# Varying a minibinder against a nuclear transport factor 2 family protein

The surface that the binder covered on its target, a nuclear transport factor 2 family protein from Bacteroidota, spanned a helix, several strands and neighbouring loops. It combined aromatic side chains and a methionine with positively charged arginines and lysines.

Target sequence: MQTMKFTLLLLFFALFSSAKALAQSTATDSVSLALNDYIDAFYYGDTAKIHRSVDPAAYKYGYYRPRNSNSFEGSQMTFRGMIEYAAGVLRKGKNPNVEKFPRKTEVYEVLDKTACGKVTAWWGTDYILLAKLNGGWKITHVLWQSPAKQ

The starting design was a helical minibinder of 78 residues: SDLDNFELDLSGLSPAQAAFAQAIAEEMKYVYKNASKEDLPYLFHELDMEIDQLYPQSENIYKQLEKLLEKFKKAAAQ

Computed backbone of the complex, before any changes:
């Protein structure tokens, strides 16, 4: 009787632990997909990947040096601006160098409702926050800068 | 006007590079005519960054694209 009760408790714990591990793995994969969709949208002009990976209310702000300036300037990029940029990439056609561009995605932490990561792309470094929204993980905040001076 | 009728000297570029350089110039015109005023500074900056990143070793086309983009920026600011 006591051996059977202990065995049932161990089995329940094992099943519960396996379900949690699977849920965490699935969430991490979804966050990673959103980061990769974000890069691919801008590299290949795939606006559907912006709709899939970015919340329409997302806030994106970045710092860059204008041509012939050593000083950073800052600007916001609206969701409409992200869509318009990706559409322009599609209109221009494939950049002949796109396969040589850096593309690195890093997922730092995934919690129940929030996550954070980093994207490194040709335009620089993007620090990214995500939230689990309406059944999907989406980017909600981007703070980026152009590449550090070499 | 110069903004509607521009010609690029594409000499020295591969066919793919020449096609893409022409596409960048046509995109300047497209966003100038079609994008909202709010988005223009941002979209022009993205084009400026593309020119800087994509053609640093092709001085002739780089200078032409830079000059053309400045013309569009000035026209949009009026």
């Amino acid at each position: 009787m006591q051996t059977m009760k202990f065995t049932l408790l161990l089995l329940f714990f094992a099943l519960f632990s396996s379900a949690k591990a699977l849920a965490q793995s699935t969430a991490t994969d979804s966050v990673s997909l959103a980061l990769n969709d974000y890069i691919d949208a801008f590299y290949y002009g795939d606006t559907a990947k912006i709709h899939r990976s970015v919340d329409p209310a997302a806030y994106k702000y970045g710092y860059y040096r204008p041509r012939n300036s050593n000083s950073f300037e800052g600007s916001q990029m609206t969701f409409r601006g992200m869509i318009e940029y990706a559409a322009g990439v599609l209109r221009k056609g494939k950049n002949p160098n796109v396969e040589k561009f850096p593309r690195k995605t890093e997922v730092y932490e995934v919690l129940d409702k929030t996550a954070c990561g980093k994207v490194t792309a040709w335009w620089g470094t993007d620090y990214i926050l995500l939230a689990k929204l309406n059944g999907g993980w989406k980017i909600t905040h981007v703070l980026w800068q152009s590449p550090a001076k070499q | 006007s110069d903004l509607d009728n521009f010609e690029l000297d594409l000499s020295g570029l591969s066919p793919a590079q020449a096609a893409f350089a022409q596409a960048i110039a046509e995109e300047m015109k497209y966003v100038y005519k079609n994008a909202s005023k709010e988005d223009l500074p941002y979209l022009f900056h993205e084009l400026d960054m593309e020119i800087d990143q994509l053609y640093p070793q092709s001085e002739n086309i780089y200078k032409q694209l830079e000059k053309l983009l400045e013309k569009f920026k000035k026209a949009a600011a009026q």

Every structure here was computed, and every statement about binding was deduced from those models without any measurement. Each variant was made from the best design so far and compared with it.

## E50R

E50R was predicted to weaken binding greatly. In the binder's second helix, Glu50 had formed a salt bridge with target Lys92 and rested against target Trp122. Arginine still touched the tryptophan but placed a positive charge beside the lysine. Turning attraction into repulsion probably explained the loss, and the starting design was retained.

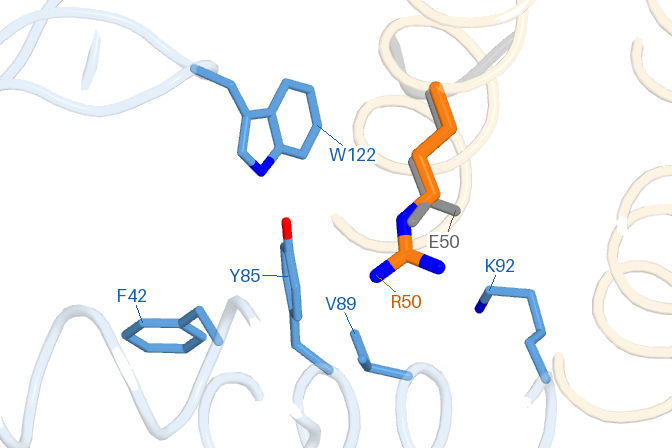
E50R near target Tyr85, Lys92 and Trp122, with the old side chain in gray, the new one in orange and target residues in blue. Each close-up shows one of several predicted models, with close polar atoms joined by dashes; the description keeps to bonds found in a majority of the models.

## H45M

The predicted effect of H45M was positive. His45, also in the second helix, had touched only Tyr64 of the target, whereas methionine reached Ser75 and Trp144 as well. A flexible, nonpolar side chain plausibly fitted these aromatic strand residues better. Nearby, binder Asp48 gave up its salt bridge to target Arg67, and binder Asp52 gained a hydrogen bond to target Tyr64. The mutation was carried forward.

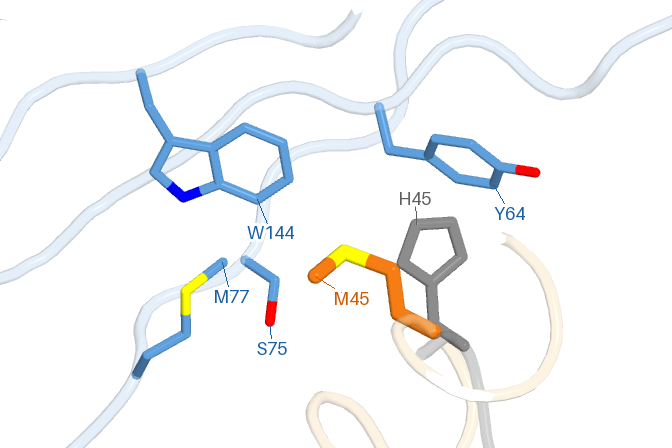
H45M with target Tyr64, Ser75, Met77 and Trp144.

## D39Y

D39Y left predicted binding about the same. Early in the second helix, Asp39 had made a hydrogen bond to target Thr78 and a salt bridge to target Arg80. Tyrosine instead lay against target Arg80 and Gly81, while binder Ser36 and Glu38 lost their polar links to that arginine. The new packing may have offset these losses. Asp39 was kept.

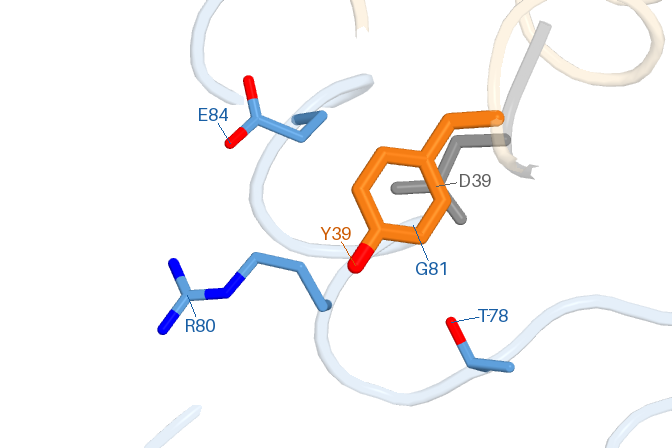
D39Y beside target Thr78, Arg80 and Gly81.

## E27L+Y42T

E27L+Y42T had a large negative predicted effect and was dropped. Glu27, in the binder's first helix, had formed a salt bridge with target Arg91, and Tyr42, in the second, had leaned on target Met77. The variant could not be placed reliably on the target, so its contacts were unknown. Leucine could not have preserved the salt bridge, but neither mutation could be blamed alone.

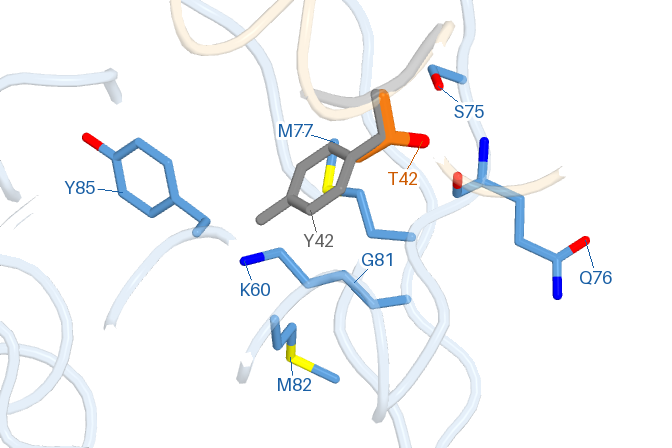
Y42T, with the variant laid onto the earlier design's pose, near target Met77, Gly81 and Tyr85.

## S36L

S36L made little difference to predicted binding. Ser36, in a binder loop, had hydrogen-bonded to target Arg80. Leucine packed against that arginine instead, and binder Asp39 lost its hydrogen bond to target Thr78. Arginine offers a hydrocarbon stem as well as a charged tip, which may be why either partner served. The mutation was not adopted.

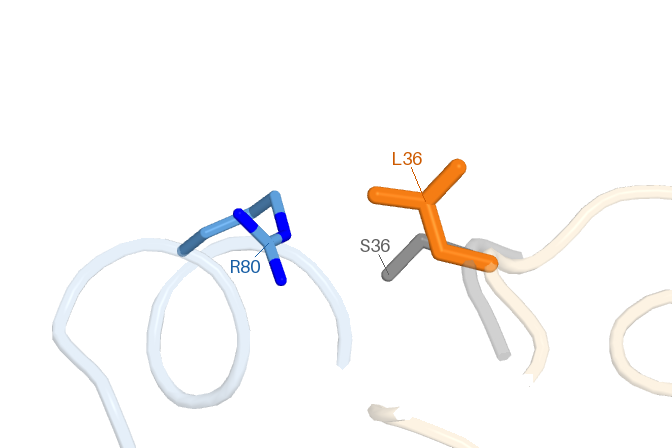
S36L next to target Arg80.

## M49S+Q53M

M49S+Q53M was predicted to weaken binding. From the second helix, Met49 had nestled among target Tyr64, Trp122, Trp123 and Trp144. Serine gained a backbone hydrogen bond with Tyr64 but no longer reached Trp123 or Trp144. Binder position 53 touched target Phe101 and Trp122 with either side chain. Lost tryptophan packing seemed the likelier cause, although the mutations were not tried separately. Both were discarded.

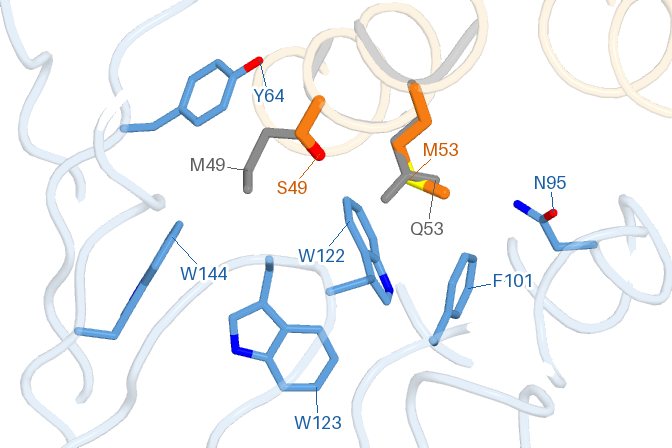
M49S+Q53M among target Tyr64, Phe101, Trp122, Trp123 and Trp144.

## E27S

For E27S, the predicted effect was negative. Serine stayed in contact with target Lys92 but lost the glutamate's salt bridge to target Arg91 and its packing against Gly88. This suggested that reach and negative charge were useful opposite the basic end of the target helix, and Glu27 stayed.

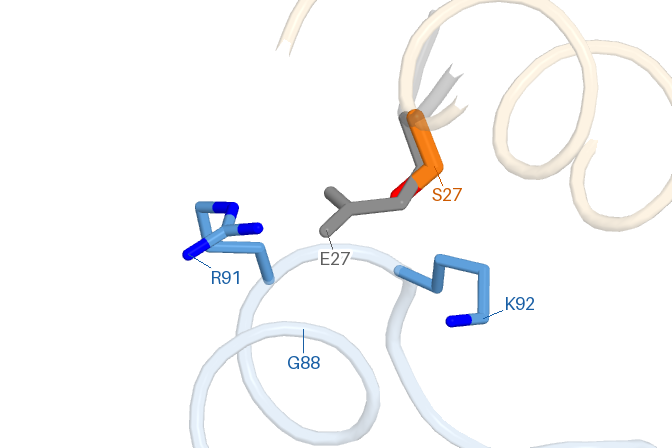
E27S facing target Gly88, Arg91 and Lys92.

## Y42S+M45R

Y42S+M45R was predicted to be roughly neutral. Binder Ser42 still touched target Met77. Binder Arg45 maintained packing with target Tyr64 and Trp144 and hydrogen-bonded to Ser75, so its long stem may have stood in for methionine. Opposing effects of the mutations could also have cancelled. The pair was set aside.

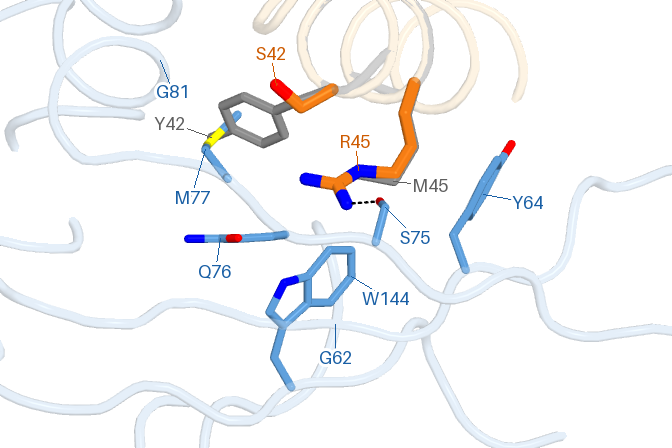
Y42S+M45R with target Tyr64, Ser75, Met77 and Trp144.

## F20Y

With F20Y, predicted binding was essentially unchanged. At this first-helix position, either ring lay against target Lys92, Lys94, Asn95 and Pro96. The added hydroxyl found no evident hydrogen-bond partner, and Phe20 was retained.

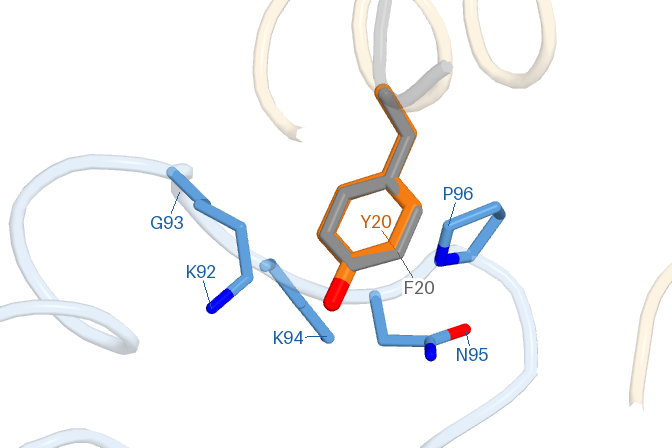
F20Y against target Lys92, Lys94, Asn95 and Pro96.

## E46M

E46M was predicted to strengthen binding. Glu46, in the second helix, had rested on target Tyr85 without forming a salt bridge to the target. Methionine kept that contact and extended to target Trp122, while binder Leu54 picked up target Asn95. Burying an unpaired charge is costly, so a nonpolar side chain probably suited this aromatic patch better. E46M joined H45M in the best design so far.

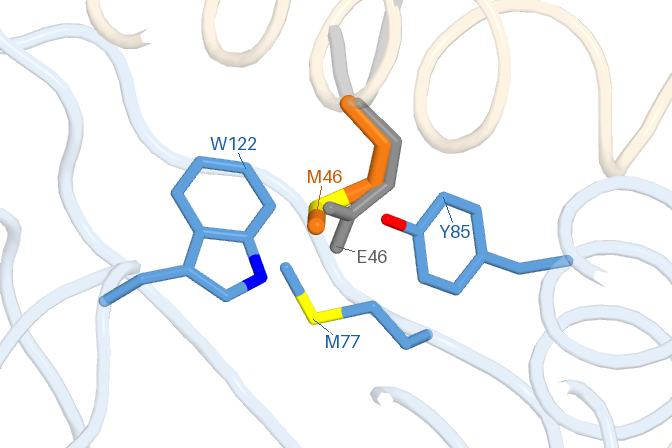
E46M beside target Met77, Tyr85 and Trp122.

## Y42L

Y42L had no appreciable predicted effect. Leucine preserved the contacts with target Met77 and Gly81 but lost the one with Tyr85. Elsewhere, hydrogen bonds to target Thr78 and Arg80 disappeared, and binder Tyr62 gained one to target Asn68. The ring at binder position 42 thus appeared dispensable, though leucine was not taken forward.

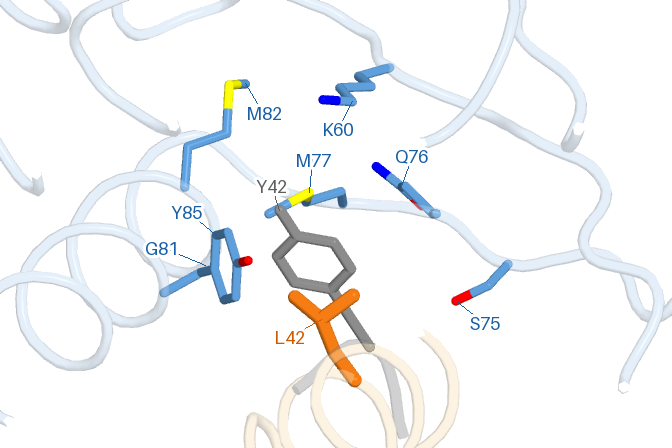
Y42L near target Met77, Gly81 and Tyr85.

## V31Q

V31Q was predicted to weaken binding sharply. Val31, in the first helix, had only grazed target Glu84 and Arg91, and glutamine merely brushed target Gly88, so direct contacts explained little. However, binder Phe20 and Ala23 both lost touch with target Lys92, hinting that the polar side chain disturbed how the helix was seated. Valine was kept.

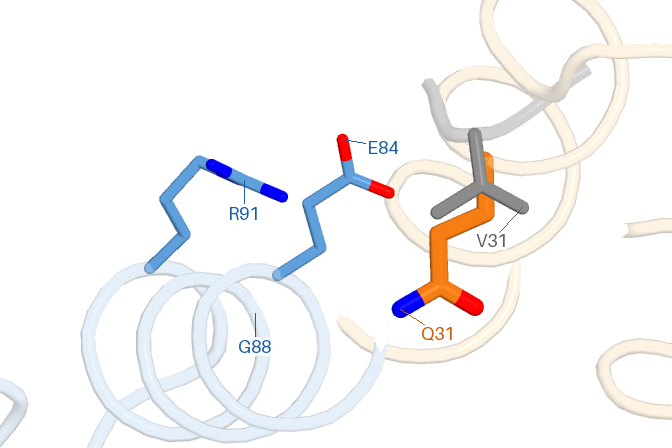
V31Q opposite target Glu84, Gly88 and Arg91.

## Y42S+E66K

Together, Y42S+E66K had a positive predicted effect. Binder Ser42 held on to target Met77 while giving up Gly81 and Tyr85. In the binder's third helix, Glu66 had lacked a lasting target contact in the best design so far, whereas lysine hydrogen-bonded to target Tyr64. Binder Met45 also spread onto target Glu73 and Gly74, although binder Asp48 came near the like charge of Glu73. The binder may have settled closer to the strands, but the gain could not be assigned to either mutation alone. Both were carried forward.

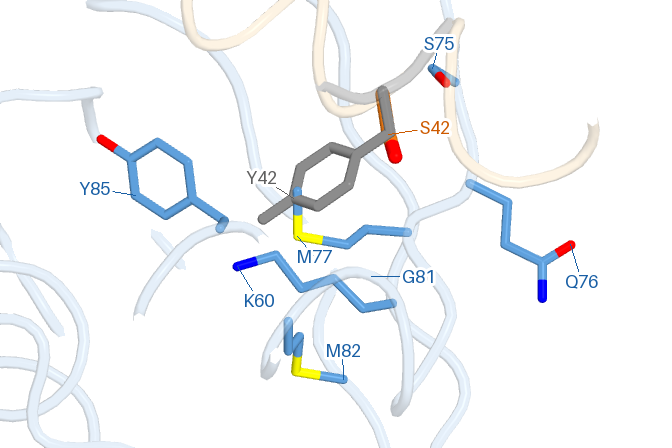
Y42S with target Ser75, Met77, Gly81 and Tyr85.

## S42R

The predicted effect of S42R was strongly negative. Arginine retained the contact with target Met77 and added a hydrogen bond to the backbone of Gln76, but binder Met45 lost its packing against target Glu73 and Gly74. Size alone was an unlikely cause, since tyrosine and leucine had fitted earlier designs. A long, charged side chain may have been hard to accommodate here. Ser42 remained.

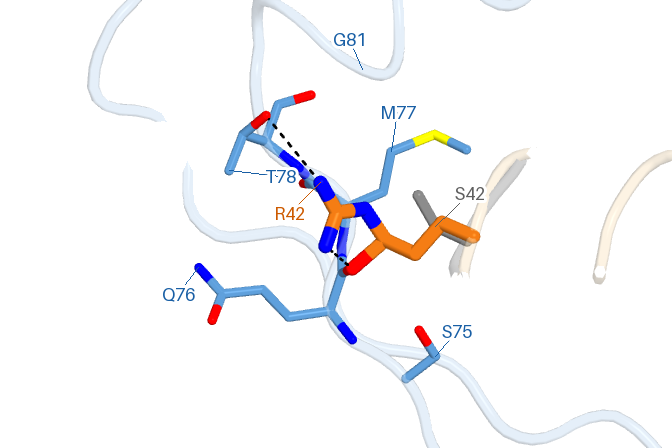
S42R alongside target Ser75, Gln76 and Met77.

## V31L

V31L left predicted binding about level. Leucine made firmer contact with target Glu84 than valine had, while binder Met49 slipped away from target Ser146. Set beside V31Q, this suggested that nonpolar character mattered more here than exact size. The mutation was not kept.

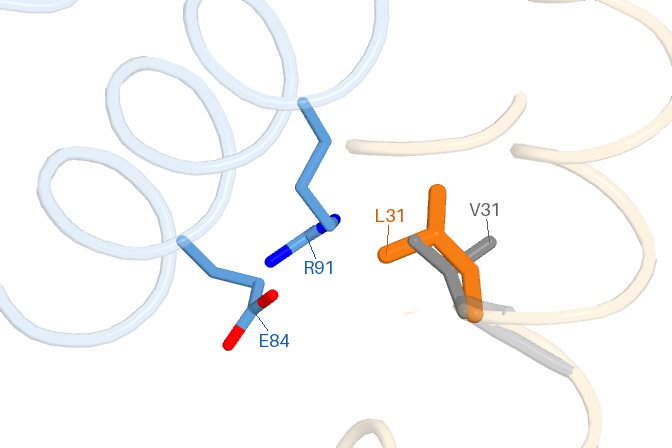
V31L near target Glu84 and Arg91.

## L43F+Y55W

L43F+Y55W, both in the second helix, was predicted to weaken binding. Phenylalanine kept the leucine's contacts with target Glu84 and Tyr85 and added Gly81, whereas tryptophan lost the tyrosine's packing against target Arg67. Crowding at the target helix or the lost arginine contact could have been responsible, and the pairing left this open. Neither mutation was adopted.

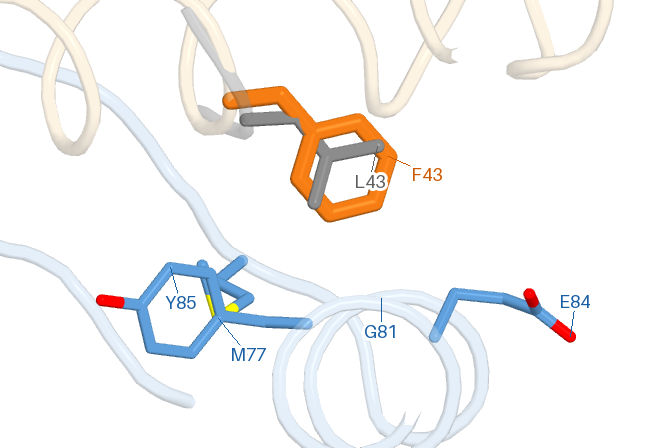
L43F with target Met77, Gly81, Glu84 and Tyr85.

## The final design and what the target favored

The overall best design carried Y42S+H45M+E46M+E66K and was predicted to bind far more strongly than the start.

Final sequence: SDLDNFELDLSGLSPAQAAFAQAIAEEMKYVYKNASKEDLPSLFMMLDMEIDQLYPQSENIYKQLKKLLEKFKKAAAQ

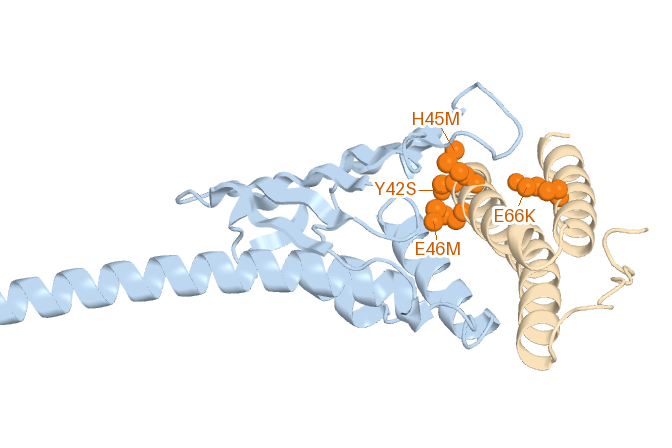
The whole final complex, with the target in pale blue, the binder in pale orange and the side chains that differ from the start as orange spheres.

The predictions favored flexible, nonpolar side chains in the middle of the binder's second helix. There, Met45, Met46 and Met49 together covered target Tyr64, Tyr85, Trp122, Trp123 and Trp144. Around this core, they favored acidic residues facing basic ones, particularly binder Glu50 at target Lys92 and binder Glu27 at target Arg91. A small serine at binder position 42 was favored in combination with a lysine at 66 that reached target Tyr64.

Other binder sites were more permissive. Position 20 accepted either ring tried, 31 accepted valine or leucine, and 36 and 39 could each trade polar bonds with target Arg80 for packing. The predictions argued against arginine at binder positions 42 or 50, glutamine at 31 and serine at 27, as well as the pairs E27L+Y42T, M49S+Q53M and L43F+Y55W.